# Designing a nanobody against an HTH gntR-type domain-containing protein

The target is an HTH gntR-type domain-containing protein from Actinomycetes.

Target sequence: MGEIDLDGPEPLFEQVAAAITRRIAAGTYQVGRRIPAVRAIADEFGVSQSTAEAAVRLLRERGLTRATHGRGTFVIAKPEEPAADA

Starting nanobody, numbered sequentially: QLQLQESGPGLVKPSETLSLTCTVSGGSVSSRFYYWGWIRQPPGKGLEWIGHILGGGIPTYNPSLENRVTISVDTSKNQFSLKLSSVTAADTAVYYCARKPFYAGPRSADSYDYRGQGTLVTVSS

Modelled complex:
């Protein structure tokens, strides 16, 4: 679980997406497995359903998940690690 | 080695537009796993997040500034830019460009893994 700053200026959907991405990177949500449904994400992070929907959309746009019709949202790739350029 | 360098005028007149450019070397502004952002520190105050752009995406702005801020990317020059319109003395600050990993935590000032040296912009007649 990542930290969410509800009072900070950064958009909540970006913070939620980052937290879920950290879980994917850590193996909490494995490639080929589902992430929690939008409602469960909203409940866990204390954000609106629309915020959780926006977070899931961002995960799809970045290629980390794919929605399956009627079957939920599945992890399809792990994030690349941020690299220290050397 | 990744380096970020701010450039632009250090003095801007009230009501005009503050314009800064960040030149990135040793990395790509189009990388999809980094936010490229602007933060500032007014004299005697803490750091304030202005906004950022995720590589390949659209910018996101601090709500307190969003009606005056534009952040854009020039991939051919490997640069990203800040424009802040209708400036007042309250916009006097040291401005930094910075990079944040996509999955870094929400603390705006502490989330950046690379930051430029900063450039002072003074708003004055």
């Amino acid at each position: 679980m990542g930290e969410i700053d509800l009072d900070g200026p950064e958009p909540l959907f970006e913070q939620v997406a980052a937290a879920i991405t950290r879980r994917i990177a850590a193996g909490t949500y494995q490639v080929g497995r589902r992430i929690p449904a939008v409602r469960a994400i909203a409940d866990e992070f204390g954000v609106s359903q629309s915020t959780a929907e926006a977070a899931v959309r961002l995960l799809r746009e970045r290629g980390l998940t794919r929605a399956t019709h009627g079957r939920g949202t599945f992890v399809i790739a792990k994030p690349e690690e941020p690299a220290a350029d050397a | 080695q990744l380096q970020l360098q701010e450039s632009g005028p250090g003095l801007v007149k009230p009501s005009e537009t503050l314009s800064l450019t960040c030149t990135v070397s040793g990395g790509s502004v189009s990388s999809r796993f980094y936010y490229w952002g602007w933060i500032r520190q007014p004299p005697g105050k803490g750091l304030e997040w202005i906004g950022h752009i995720l590589g390949g995406g659209i910018p996101t702005y601090n709500p307190s500034l969003e009606n005056r801020v534009t952040i854009s990317v020039d991939t051919s020059k490997n640069q990203f830019s800040l424009k802040l319109s209708s400036v007042t003395a309250a916009d006097t600050a040291v401005y930094y460009c910075a990079r944040k990993p996509f999955y870094a935590g929400p603390r705006s000032a502490d989330s950046y893994d690379y930051r430029g040296q900063g450039t002072l912009v003074t708003v004055s007649s």

All structures and outcomes here are computed predictions, unconfirmed by experiment.

## 1. R32N and S108T

The first candidate combines R32N in CDR1 with S108T in CDR3, and it underperforms the starting design in silico. That design remains the reference, the best so far and the basis for new candidates. Binder R32 hydrogen-bonds to the backbone of target E61, despite the nearby positive charge of target R62, while binder S108 only grazes target E10. Asparagine may be too short to keep the bond, but the candidate has no reliable pose, and neither replacement is isolated.

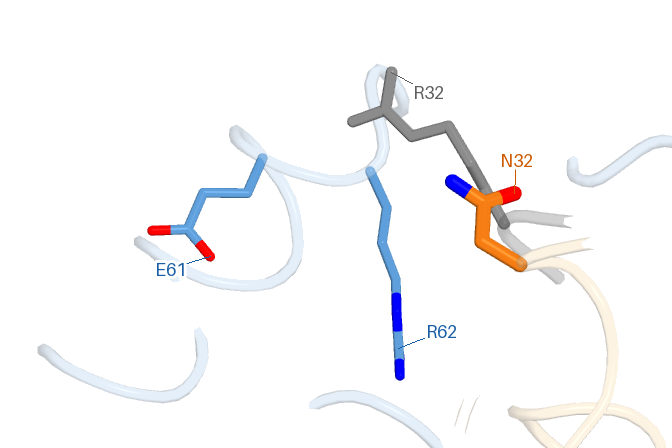
R32N beside target E61 and R62, with the old side chain gray, the new one orange and target residues blue. Dashes in these pictures mark polar contacts in a single prediction; the description keeps to bonds found in a majority of the models.

## 2. S111Y

S111Y, in CDR3, is expected to hurt. The serine makes no lasting contact with the target, and the tyrosine variant cannot be placed with confidence, so the contacts leave this result unexplained.

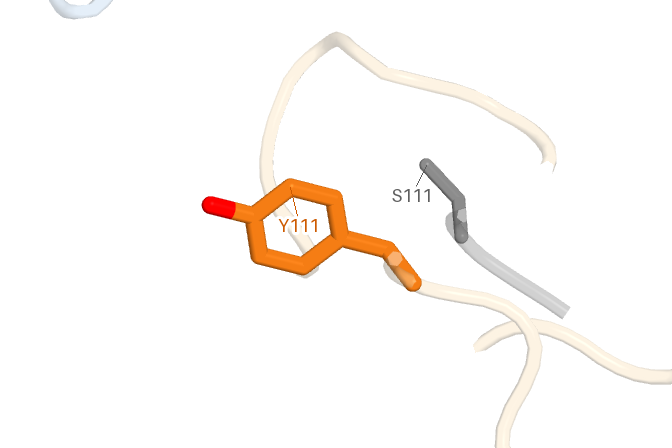
S111Y, with no target residue close enough to draw.

## 3. L54Q

With L54Q in CDR2, the nanobody underperforms in silico. Binder L54 rests against R62, on a target helix. Arginine has a hydrocarbon stem beneath its charged tip, which leucine may suit better than polar glutamine does, although the glutamine's position is uncertain.

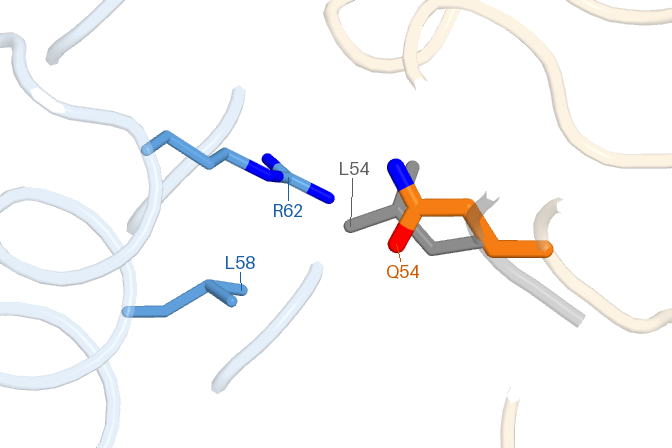
L54Q with target L58 and R62.

## 4. H52Y and K100H

Pairing H52Y in CDR2 with K100H in CDR3 is expected to hurt. Binder H52 lies against target E14 and hydrogen-bonds to it, while binder K100 forms a salt bridge with target E10. No dependable pose emerges for the candidate. Tyrosine could crowd the first site, and histidine, usually uncharged, could forfeit the bridge at the second.

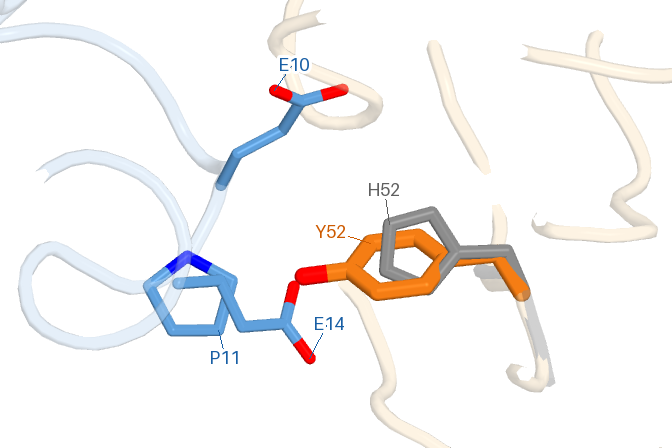
H52Y laid onto the earlier design's pose, with target E10, P11 and E14.

## 5. Y34R

The CDR1 replacement Y34R roughly matches the reference in silico and is not kept. Binder Y34 contacts target P82 and hydrogen-bonds to the backbone of target A83. The arginine's placement is unresolved, so the contacts do not explain why the exchange matters so little.

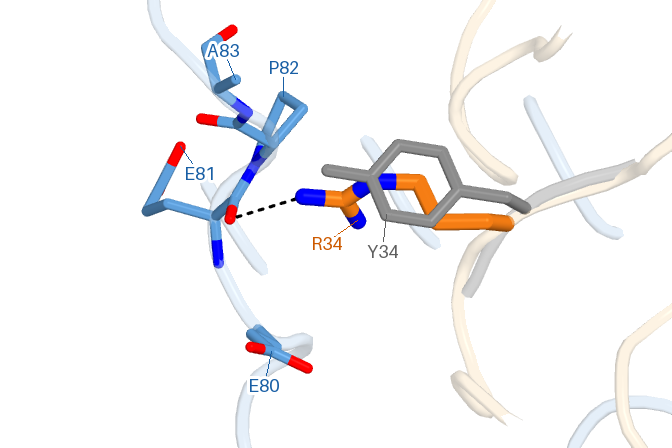
Y34R with target E80, E81, P82 and A83.

## 6. G105R

G105R, in CDR3, underperforms in silico. Binder G105 only brushes target E10 and R22. A long, positive side chain might repel that target arginine or restrict the loop, but there is no trustworthy pose to distinguish these possibilities.

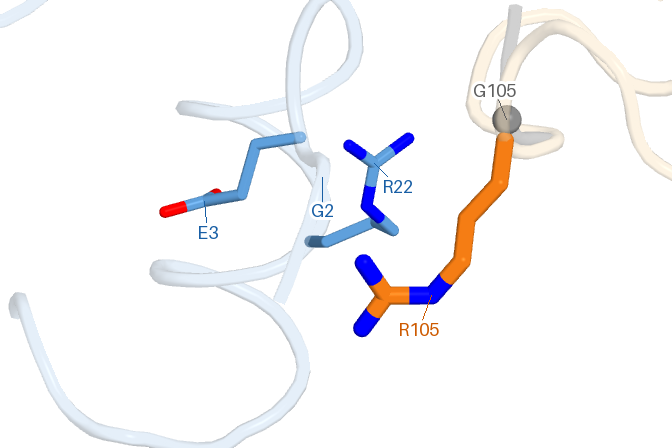
G105R with target G2, E3 and R22.

## 7. G105D and Y112N

Together, the CDR3 replacements G105D and Y112N are expected to hurt. Aspartate could in principle pair with target R22, and binder Y112 has only a marginal contact with target E10 to lose. Yet the modelled complex is uncertain, and the loss cannot be assigned to either replacement.

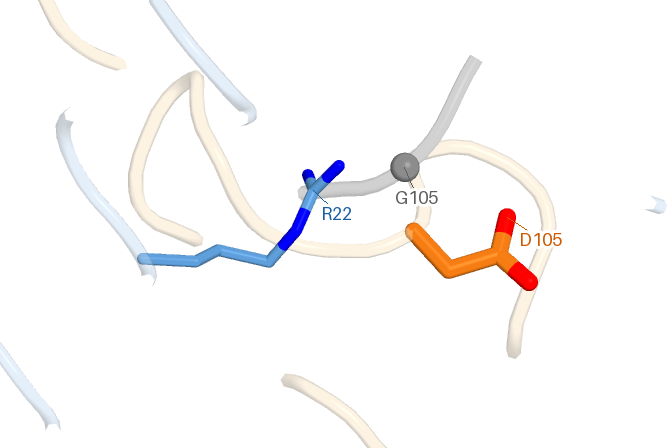
G105D with target R22.

## 8. Y35P

The candidate carrying Y35P in CDR1 underperforms in silico. Binder Y35 leans on target E14. Proline removes the aromatic ring and constrains the backbone, and either change could explain why no convincing pose is found.

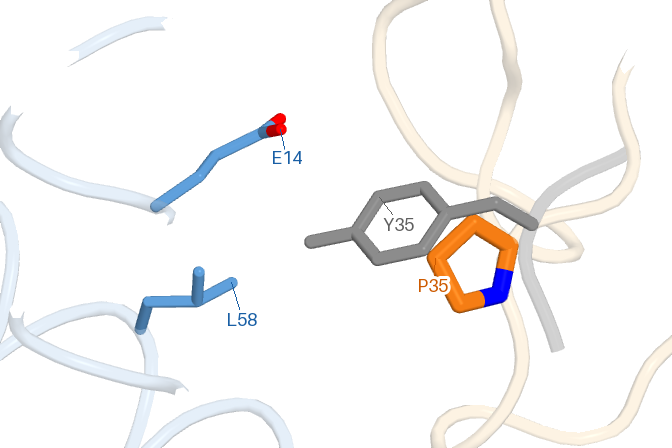
Y35P with target E14 and L58.

## 9. S31R

S31R, in CDR1, outperforms the reference in silico and is carried forward. Serine has no stable partner here, whereas arginine forms salt bridges with target E80 and D85 and also rests against the latter. Its length and positive charge appear to suit the target's acidic C-terminal tail. Nearby, binder R32 gains a hydrogen bond to the backbone of target R62, and binder F33 gains contact with target L64.

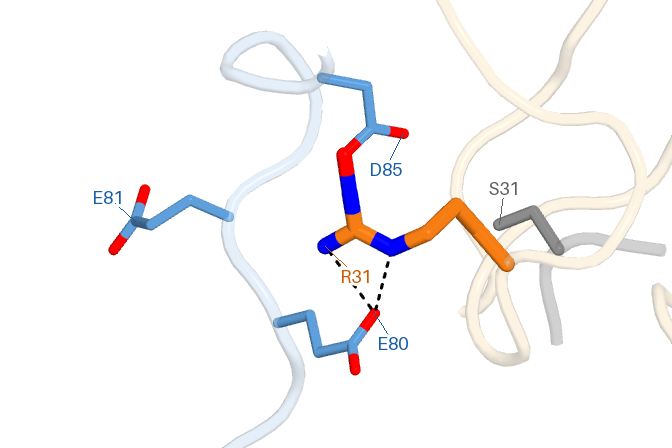
S31R with target E80, E81 and D85.

## 10. R32W

R32W, in CDR1, is expected to hurt badly. In the new reference, binder R32 hydrogen-bonds to target R62 through its own backbone and also bonds to that residue's backbone. The tryptophan variant has no reliable pose. Since the candidate containing R32N also loses ground, arginine's reach and hydrogen-bond donors may matter here.

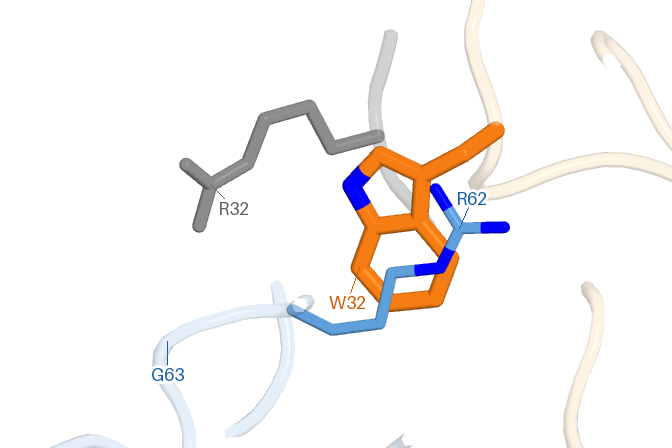
R32W with target R62 and G63.

## 11. G105N

With G105N in CDR3, the candidate underperforms by a wide margin in silico. The glycine makes only glancing contact with target R22, and the asparagine cannot be located confidently. The contacts offer no explanation, though a change in the loop's preferred shape is possible.

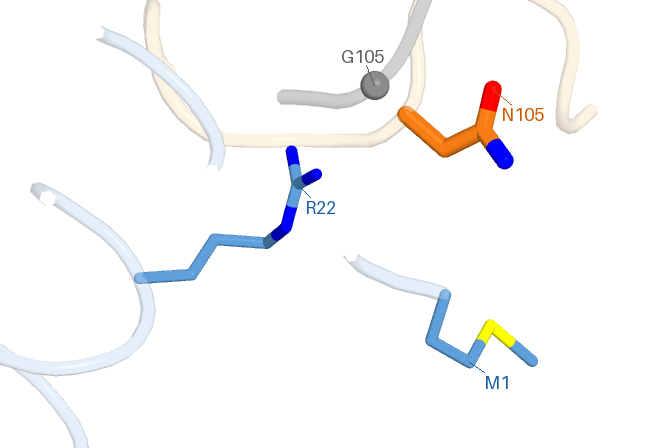
G105N with target M1 and R22.

## 12. F102H and P106R

Combining F102H and P106R in CDR3 is expected to hurt greatly. Binder F102 sits against target T21, L58, R62 and L64, a partly hydrophobic patch, while binder P106 meets target E3, D5 and Q15. Histidine is more polar than phenylalanine, and arginine gives up proline's rigidity, even if acidic neighbors might welcome its charge. Either could be responsible, as the new arrangement is unresolved.

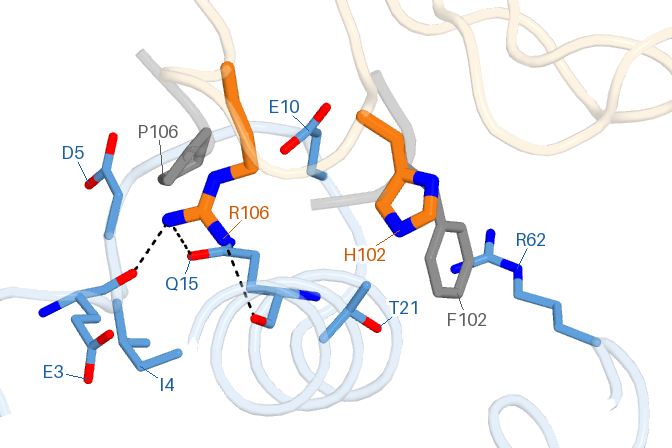
F102H and P106R with target E3, I4, D5, E10, Q15, T21 and R62.

## 13. Y35R and F102L

Y35R in CDR1 and F102L in CDR3 together underperform severely in silico. The binder loses one aromatic ring beside target E14 and another at the patch around target L58, and no credible pose remains. Every candidate that alters either ring fares worse, which suggests both are useful, although binder F102 is never replaced alone.

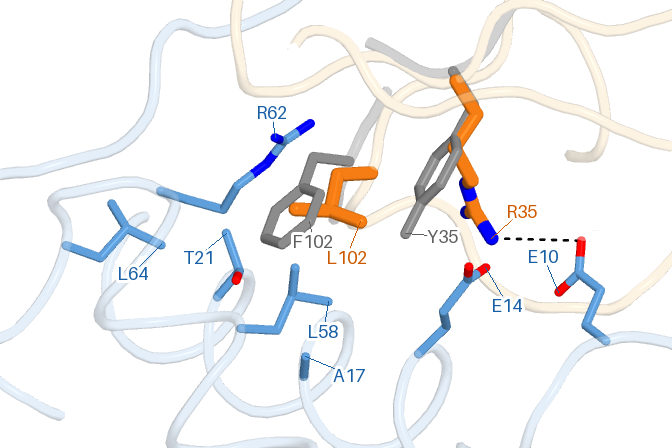
Y35R and F102L with target E10, E14, A17, T21, L58, R62 and L64.

## 14. L54E

L54E, in CDR2, is expected to hurt. The glutamate does form a salt bridge with target R62, and binder Y35 gains a hydrogen bond to the same arginine. However, the backbones of binder R32 and G55 lose their bonds to it, and binder F102 loses contact with target L58. The new pairing apparently costs more than it supplies. Together with L54Q, this suggests that a nonpolar neighbor better preserves the surrounding network.

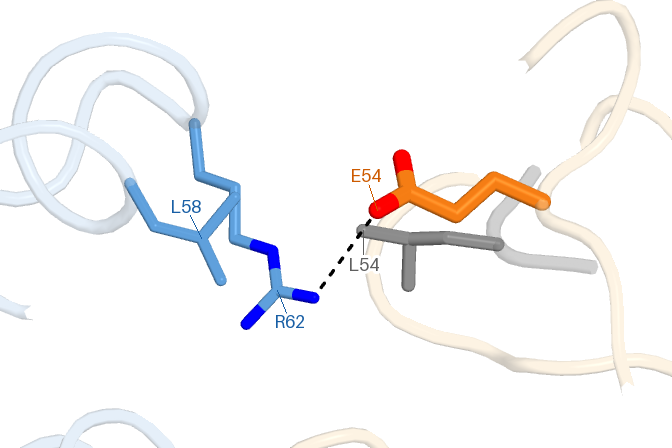
L54E with target L58 and R62.

## 15. S28K and T60R

The candidate with S28K in CDR1 and T60R in CDR2 underperforms heavily in silico. Binder S28 has no regular target partner, but binder T60 touches target P11 and E14 and hydrogen-bonds to the latter. Arginine may be too large there despite its complementary charge. The pose is uncertain, however, and S28K may contribute.

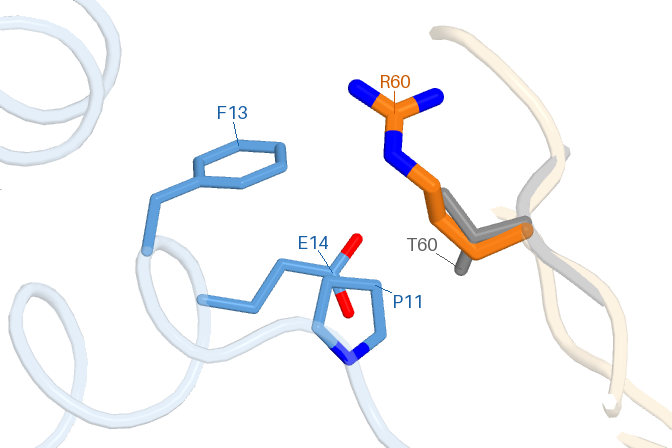
T60R laid onto the earlier design's pose, with target P11, F13 and E14.

## 16. T60S

T60S, in CDR2, is expected to help, and it joins S31R in the reference. Serine keeps the contact with target P11 and the hydrogen bond to target E14, but no longer presses against that glutamate. The hydroxyl seems to be the useful part, and it may settle more easily without threonine's methyl group. Elsewhere, binder R32 regains its bond to the backbone of target E61, again close to the positive charge of target R62.

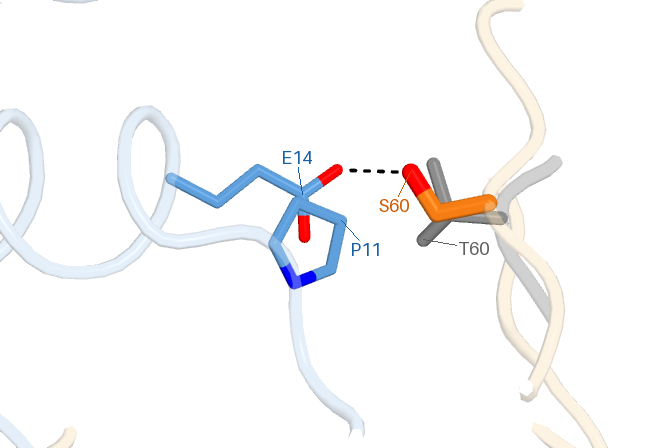
T60S with target P11 and E14.

## 17. P59T

P59T, in CDR2, is about neutral in silico, and the reference stands. Neither proline nor threonine engages the target consistently, which fits the lack of effect.

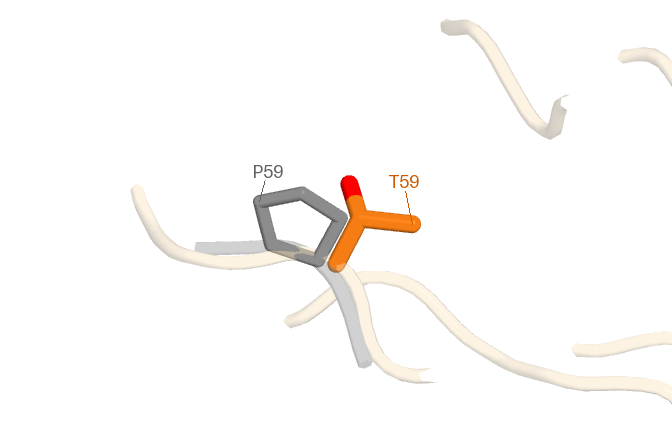
P59T, with no target residue near enough to draw.

## 18. P101S and G105N

With P101S and G105N in CDR3, the candidate outperforms the reference in silico, and both replacements are kept. Binder position 101 has no persistent target contact before or after, but N105 now lies against target R22, which glycine only skims. Binder Y103 gains contacts with target A18 and P79, and the backbone of binder A104 recovers a hydrogen bond to target R22.

G105N alone is strongly unfavorable in candidate 11, so asparagine's value appears to depend on context. Removing the proline may let the loop accommodate it. This remains an inference, because P101S is never tested alone and T60S is now present too.

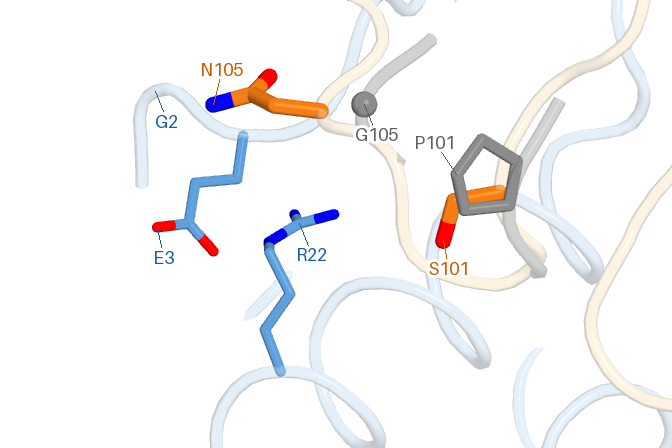
P101S and G105N with target G2, E3 and R22.

## 19. N105P

N105P, in CDR3, is expected to hurt and is not kept. Proline scarcely reaches target R22. Binder R107 also loses its contacts with target G2 and D5 and its hydrogen bond to the backbone of target I4. A constrained backbone at position 105 plausibly redirects the adjoining stretch of the loop.

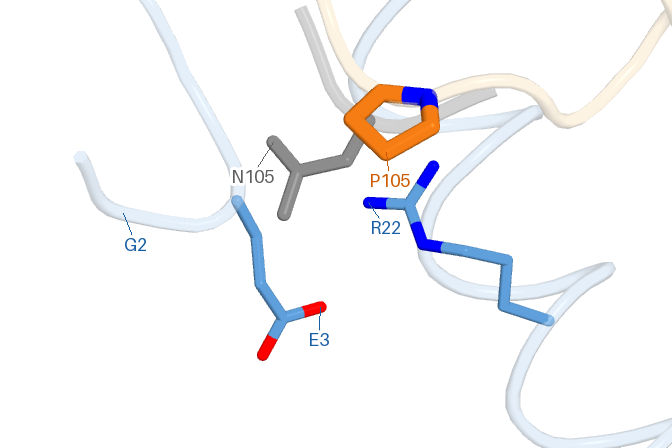
N105P with target G2, E3 and R22.

## What the predictions favor

The best design is candidate 18, which carries S31R, T60S, P101S and G105N. It far outperforms the starting nanobody in silico, and its interface is predicted with confidence.

Final sequence: QLQLQESGPGLVKPSETLSLTCTVSGGSVSRRFYYWGWIRQPPGKGLEWIGHILGGGIPSYNPSLENRVTISVDTSKNQFSLKLSSVTAADTAVYYCARKSFYANPRSADSYDYRGQGTLVTVSS

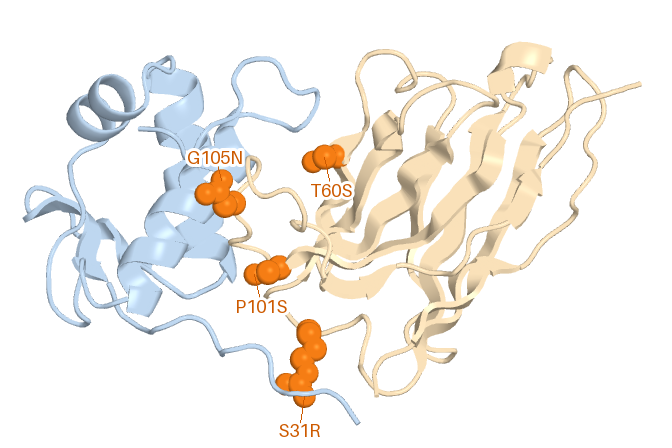
The final complex, with the target pale blue, the binder pale orange and side chains that differ from the start as orange spheres.

At the target's acidic tail, the predictions favor long, positive side chains: in the final model, binder R31 pairs with target E80, and binder R99 with target D85. Around target L58, R62 and L64, they favor aromatic or nonpolar residues, namely binder F33, L54 and F102, alongside hydrogen bonds from binder R32 and the G55 backbone.

Near target E14, the preferred binder residues are a small hydroxyl-bearing serine at 60, histidine at 52 and tyrosine at 35. Binder W49 covers target P9 to P11, and binder K100 pairs with target E10. Binder Y103, A104 and N105 gather around target R22, with asparagine favored only in the design that also has S101 and S60. Binder P106 and R107 hold the target's N-terminal segment.

The predictions disfavor proline at binder positions 35 and 105, glutamine or glutamate at 54, tryptophan at 32, arginine at 105 and tyrosine at 111. Added charge is expected to help where an unused position reaches an opposite charge, as at 31, but can hurt where it disturbs existing contacts, as at 54.